# A nanobody against EIICB-Glc from Trueperella

The target, EIICB-Glc from Trueperella or possibly one domain of it: MDIGGLLAALGGAENIRSVEGALSRIRVGLHDKNLVDGEALRELGVIGVVLQHDAVQVILGAGAEQTAVELAKCVSQLPS

The starting nanobody: QVQLVESGGGLVQAGGSLRLSCAASGSFDSIDDMGWYRQAPGKQREVVATSDSGGRPNYADSVKGRFTISRDNDKNTVDLQMNNLKPEDTADYYCRAFVRLGRYRFELYWGQGTQVTVSS

The predicted pose of the binder on its target:
Amino acid sequence: MDIGGLLAALGGAENIRSVEGALSRIRVGLHDKNLVDGEALRELGVIGVVLQHDAVQVILGAGAEQTAVELAKCVSQLPS
Amino acid sequence: QVQLVESGGGLVQAGGSLRLSCAASGSFDSIDDMGWYRQAPGKQREVVATSDSGGRPNYADSVKGRFTISRDNDKNTVDLQMNNLKPEDTADYYCRAFVRLGRYRFELYWGQGTQVTVSS
């Protein structure tokens, strides 16, 4: 999974409040859900997207839990 | 549940020094990044200094050479030594940590902030 592309599609690291992986999906807590680029997510090959009030669930299938770890590493290392 | 508690803010004359401290407490696996941000009235919040889990610092250009960040992984604290303070350093200072709560669960936490006022 292109983690840089995923991060950009979620509105960048500054838009992310939390990351949680569970089996086939990740749940990403967001400051502004309107920054989520659903077309970019589809182009990355995600299985599904469920946009919520303060989060997005991205259905990735196998490897979602490792993707959550990798995404969190990218988010945690940003000065803004 | 994680709490970040700042201390050490106050009023100081220009050229003086202050040391800010932030302690993380609660239930968590580890803390990835810890750092200090500030917000002056009418301005956007900006990064001051960050420290990764290995203690590697990064500083905003405006504070390089004057501020030193240090981290104690045994106490889960991050400190900011502020020397040669200037009136433009006046701001609310916030601790920020990105915390691993479980194997696949990560959350961002902010402290309540501590005020630093530098008078001329």

The site on the target pairs a strand, Arg17 to Gly21, with a helical face bearing Glu65, Val69, Ala72, Val75 and Ser76. The binder's CDR3 runs along the strand, with backbone hydrogen bonds from Tyr104, Phe106 and Leu108 to target Gly21, Val19 and Arg17, respectively. Binder Phe98, Tyr104 and Phe106 lie against the helix, while Asp32 and Asp33 of CDR1 meet target Ser76.

Every structure and binding outcome here is computed, not measured. Residues are numbered sequentially along each chain, without an antibody numbering scheme. Each trial mutates the incumbent, the best binder so far.

## The loops facing the helix

Trial 1. Carrying glycine in place of Asp33 and serine in place of Phe106, the binder is predicted to bind about as well as the incumbent. Ser106 keeps the backbone bond to target Val19 but loses the ring's packing on Val69 and Ala72, and Gly33 only grazes target Ser76. The contacts do not explain why these losses cost so little. The starting design stays.

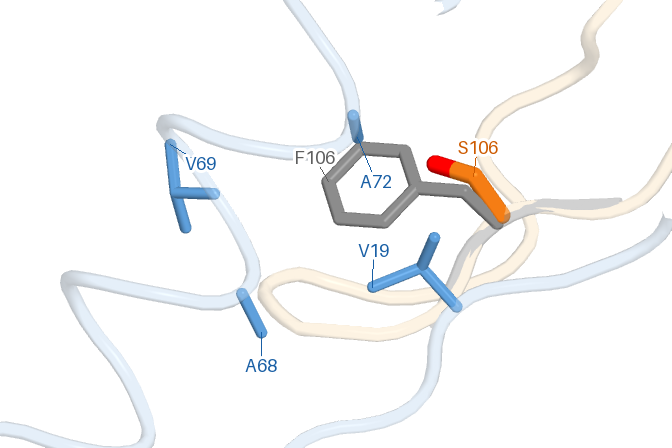
Serine in place of Phe106, with the old side chain gray, the new one orange, and target Val19, Ala68, Val69 and Ala72 blue. In every panel, a dashed line is a polar contact in that particular model; the text follows the consensus of the predictions, so the two can differ.

Trial 2. Computationally, the binder with asparagine in place of Asp32 compares far more favorably than the incumbent. The aspartate rested on target Ser76, whereas the asparagine just brushes Ala72 and Lys73. With no firm new contact, the benefit may come from removing a charge that is costly to shield from water. Asn32 is carried forward.

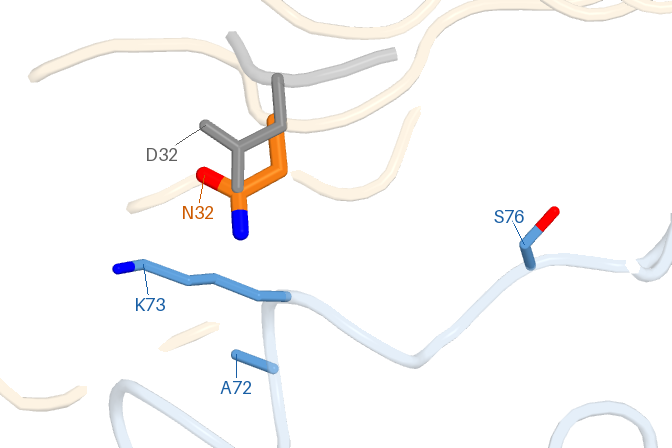
Asparagine in place of Asp32, with target Ala72, Lys73 and Ser76.

Trial 3. With serine in place of Asp52 and arginine in place of Ser53, both in CDR2, the predicted grip is much tighter. Neither original residue held the target steadily, nor does Arg53, but Ser52 hydrogen-bonds to the backbone of target Ser76. Elsewhere, binder Tyr37 gains a hydrogen bond to target Glu14, and Phe106 settles against target Val19. The new bonds and the less negative loop may both help, though the mutations cannot be credited separately. Both enter the incumbent.

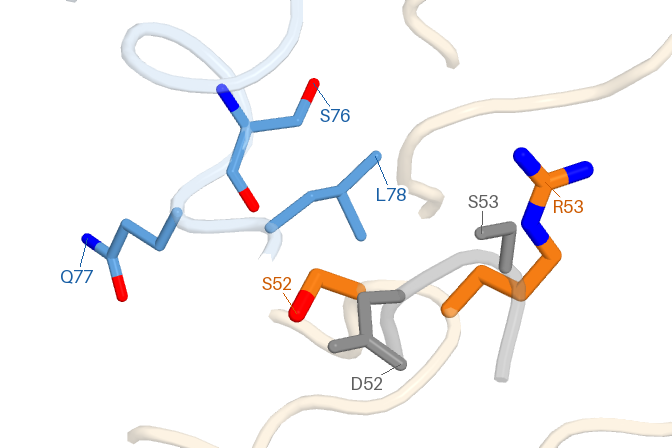
Serine in place of Asp52 and arginine in place of Ser53, with target Ser76, Gln77 and Leu78.

## CDR3 between strand and helix

Trial 4. With tyrosine in place of Phe106, the modelled complex seems more loosely bound. The ring still touches target Val19, Val69 and Ala72, although binder Arg105 leaves target Glu20. An added hydroxyl may sit poorly among these nonpolar side chains. Phe106 stays.

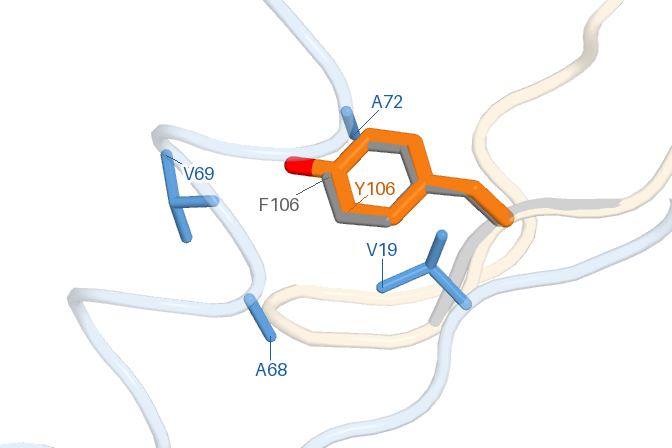
Tyrosine in place of Phe106, with target Val19, Ala68, Val69 and Ala72.

Trial 5. Carrying leucine in place of Phe106 and glutamate in place of Leu108, the binder is predicted to bind far worse. Both original residues bonded to the target strand, but the variant cannot be placed reliably enough to compare contacts. Neither mutation is kept.

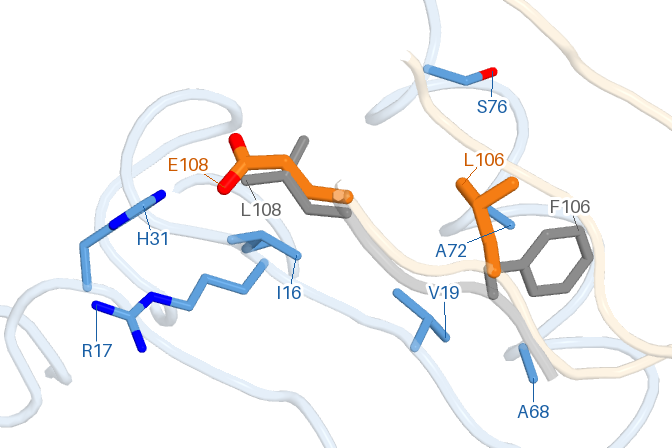
Leucine in place of Phe106 and glutamate in place of Leu108, with target residues including Arg17, Val19, His31 and Ala72.

Trial 6. In computed binding, glutamate in place of Leu108 alone compares very unfavorably with the incumbent. Like the leucine, it packs on target Arg17 and bonds to its backbone, and it adds a hydrogen bond to target His31. Other bonds form near the helix end, but binder Tyr37 loses target Glu14 and Arg105 loses target Glu20. These distant losses may outweigh the gains. Leu108 remains.

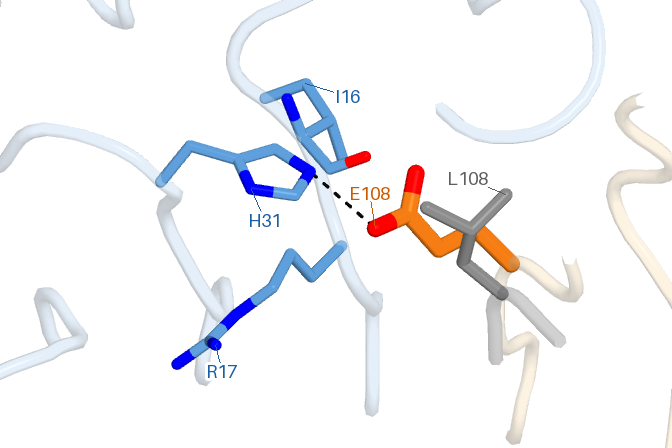
Glutamate in place of Leu108, with target Ile16, Arg17 and His31.

Trial 7. With phenylalanine in place of both Tyr104 and Leu108, the predicted grip is much looser. Phe104 keeps the tyrosine's contacts with target Gly21, Glu65 and Val69. Phe108 reaches beyond Arg17 to the target helix, the binder shifts, and Tyr37 loses its bond. The larger side chain may crowd the interface, but the missing hydroxyl could also matter. The incumbent stands.

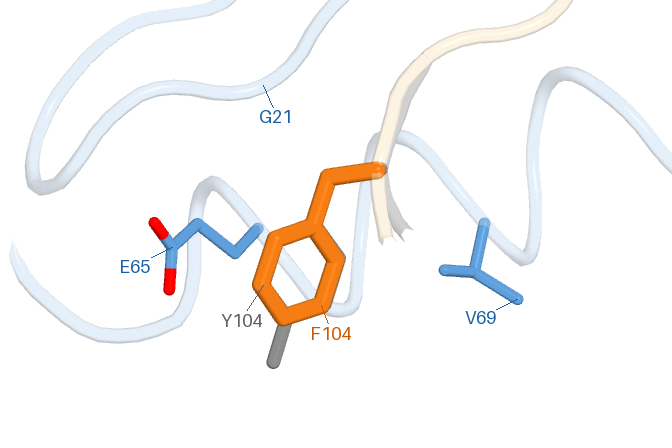
Phenylalanine in place of Tyr104, with target Gly21, Glu65 and Val69.

Trial 8. With serine in place of Phe98, the modelled complex seems far more loosely bound. A ring covering target Ala72 and Val75 gives way to a hydroxyl bonding to Ser76. The binder moves, losing its hold on target Glu14 and Ser18. The ring probably seats the loop on this nonpolar patch, which a small polar group cannot cover. Phe98 stays.

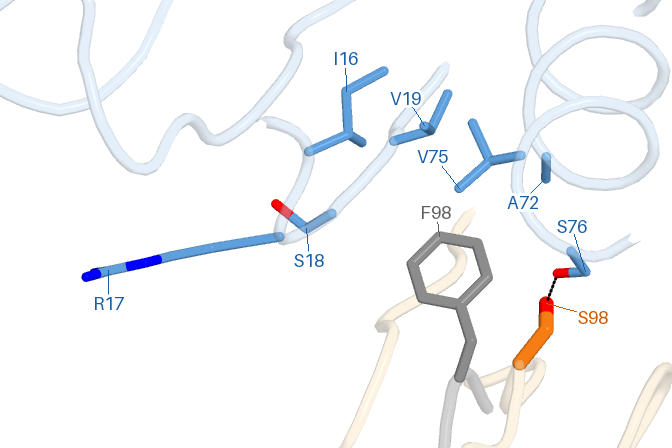
Serine in place of Phe98, with target residues including Ser18, Ala72, Val75 and Ser76.

## Around the helix end and Arg17

Trial 9. Carrying glutamate in place of Asp33 and glutamine in place of Asn58, the binder is predicted to bind far worse. In the incumbent, Asp33 touches and hydrogen-bonds to target Ser76. Glu33 makes no lasting contact, and neither does either residue at position 58 in CDR2. Tyr37 also releases target Glu14. These lost bonds may explain the drop, and both mutations are discarded.

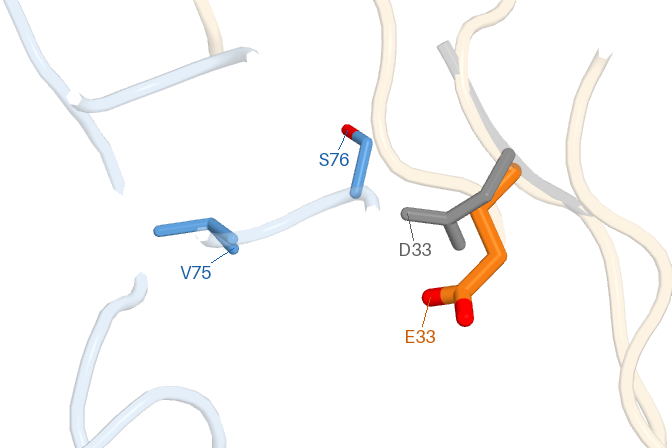
Glutamate in place of Asp33, with target Val75 and Ser76.

Trial 10. Computationally, the binder with glutamate in place of Phe98 and glutamine in place of Leu108 compares very unfavorably. Glu98 touches target Ala72 and Ser76 but gives up Val75, which Gln108 now reaches while still holding Arg17. The binder shifts and again loses the Tyr37 bond. Removing the ring is a plausible cause, given trial 8, although glutamine may contribute. Neither is kept.

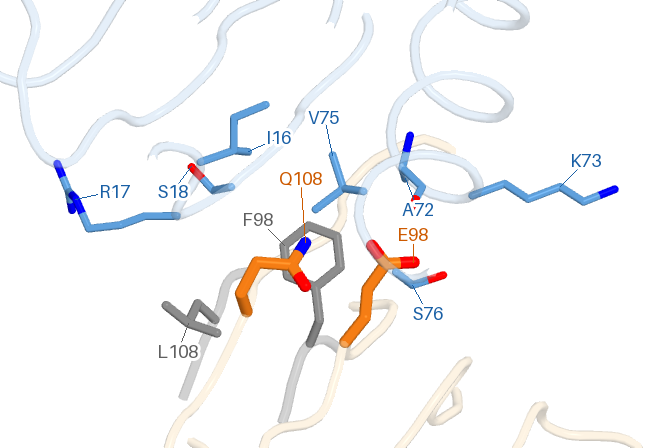
Glutamate in place of Phe98 and glutamine in place of Leu108, with target residues including Arg17, Ala72, Val75 and Ser76.

Trial 11. With glutamine in place of Asp33, the predicted grip is about the same as before. Glutamine stays against target Ser76 without the aspartate's hydrogen bond, so that bond appears dispensable when a neutral amide fills the space. The incumbent keeps Asp33.

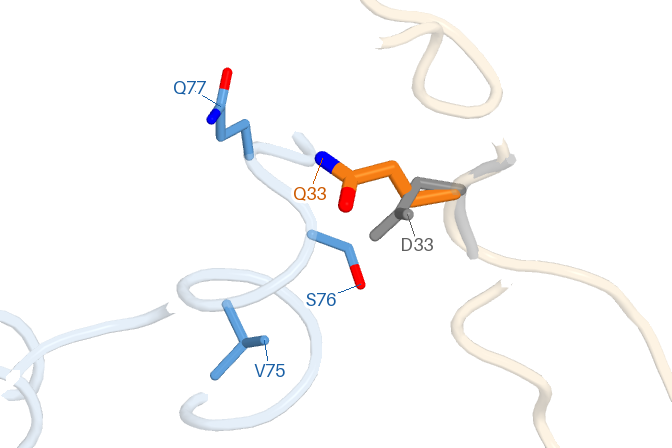
Glutamine in place of Asp33, with target Val75, Ser76 and Gln77.

Trial 12. With glutamate in place of Asp33 alone, the modelled complex seems more loosely bound. Like glutamine, it touches target Ser76 without a hydrogen bond. Since the two are similar in size, the unpartnered charge is the likely cost. The milder drop than in trial 9 suggests that Gln58 added to that loss. Asp33 stays.

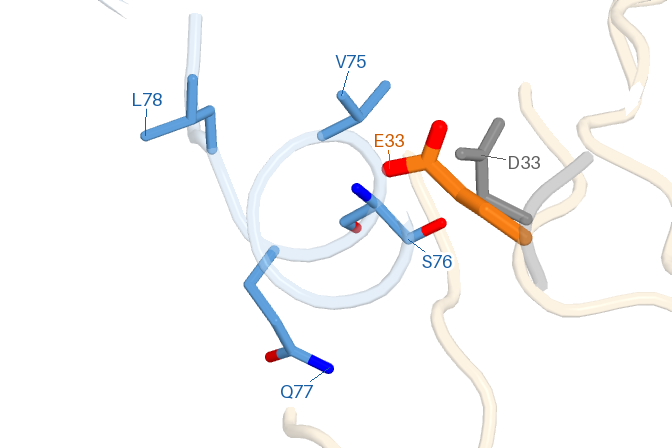
Glutamate in place of Asp33, with target Val75, Ser76, Gln77 and Leu78.

Trial 13. Carrying serine in place of Glu107 and tryptophan in place of Leu108, the binder is predicted to bind far worse. Ser107 still touches target Ser18 and adds a bond to the Arg17 backbone, while Trp108 extends to target Val75 and Leu78. However, binder Asp33 and Tyr37 lose their hydrogen bonds. Bulk at position 108 may again disturb the fit, although the serine's role is unresolved. The incumbent stands.

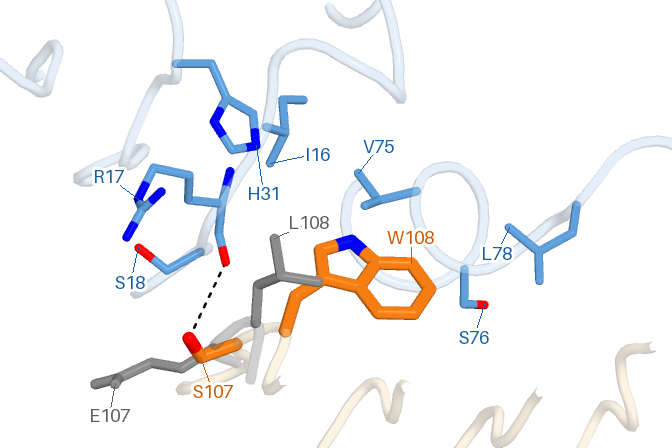
Serine in place of Glu107 and tryptophan in place of Leu108, with target residues including Arg17, Ser18, Val75 and Leu78.

Trial 14. In computed binding, glycine in place of Asp33 compares very unfavorably with the incumbent. The bond to target Ser76 disappears, leaving a glancing contact, and binder Phe106 stops packing on target Val19. Glycine was tolerated in trial 1, alongside Ser106 in the starting design, so the need for a side chain here seems to depend on the rest of the binder. Asp33 remains.

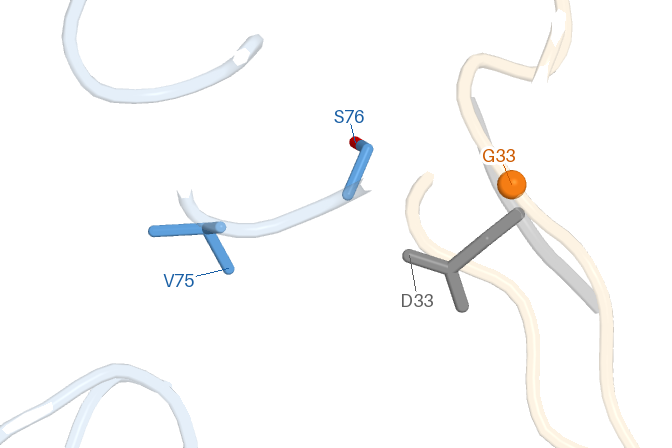
Glycine in place of Asp33, with target Val75 and Ser76.

Trial 15. With glutamine in place of Asp33 and glutamate in place of Leu108, the predicted grip is tighter. Gln33 now hydrogen-bonds to the backbone of target Ser76, and Glu108 holds target Arg17 while adding a bond to His31. Unlike in trial 6, binder Tyr37 keeps its bond to target Glu14 and also packs against it. Neither mutation helped alone, so the gain appears to be joint, perhaps because losing one negative charge makes another tolerable. Both are carried forward.

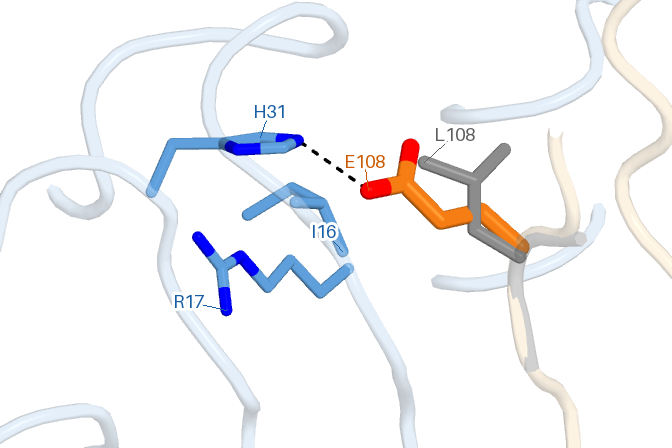
Glutamate in place of Leu108, with target Ile16, Arg17 and His31.

## The CDR2 edge

Trial 16. With isoleucine in place of Pro57, the modelled complex seems more tightly bound. Neither residue touches the target consistently, and binder Gln33 loses its hydrogen bond while Arg105 leaves target Glu20. The contacts do not explain the gain, though removing proline's backbone constraint may let CDR2 settle differently. Ile57 is kept.

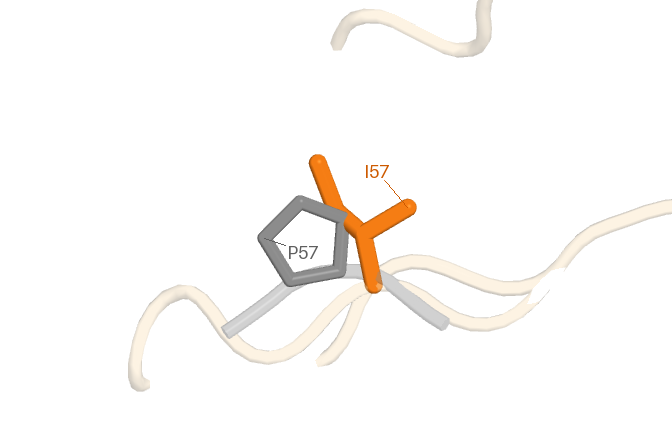
Isoleucine in place of Pro57, with no target residue near enough to be drawn.

## What the target wants

The best design overall carries Asn32, Gln33, Ser52, Arg53, Ile57 and Glu108. It has a confidently modelled interface and is predicted to bind far better than the starting nanobody.

Its sequence: QVQLVESGGGLVQAGGSLRLSCAASGSFDSINQMGWYRQAPGKQREVVATSSRGGRINYADSVKGRFTISRDNDKNTVDLQMNNLKPEDTADYYCRAFVRLGRYRFEEYWGQGTQVTVSS

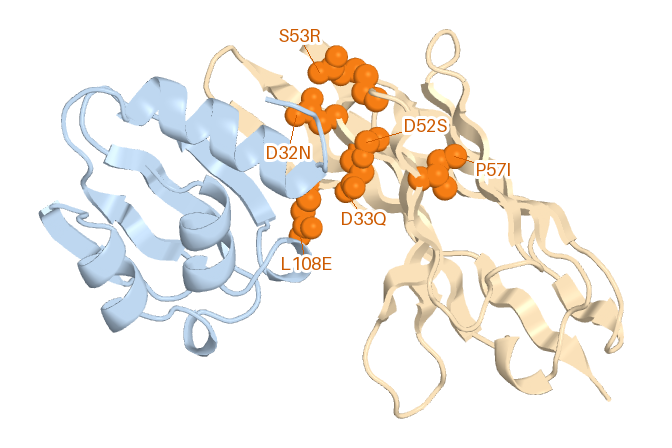
The final complex, with the target pale blue, the binder pale orange and the side chains that differ from the start as orange spheres.

The predictions favor a CDR3 whose backbone pairs with target Arg17, Val19 and Gly21 while its rings cover the helix. Binder Phe98 lies on Ala72 and Val75, Tyr104 on Glu65 and Val69, and Phe106 on Val19, Val69 and Ala72. Phenylalanine is the best-supported choice at 98 and 106, although Ser106 was tolerated alongside Gly33 in the starting design.

Around target Ser76, they favor neutral amides at binder positions 32 and 33, together with Ser52, which bonds to the target backbone, and its partner Arg53. Nearby, isoleucine is preferred to proline at 57. Binder Tyr37 should keep its hydrogen bond to target Glu14, which disappears in many of the poorest variants. Position 108 suits leucine, or glutamate reaching target His31 when Gln33 accompanies it.

The predictions discourage polar replacements for Phe98, tyrosine at 106, and glutamate or, in the improved binder, glycine at 33. Large aromatics at 108 also look risky, though they were only tried with other mutations. Extra contacts at one position can come with losses at another, so judge each mutation across the whole interface.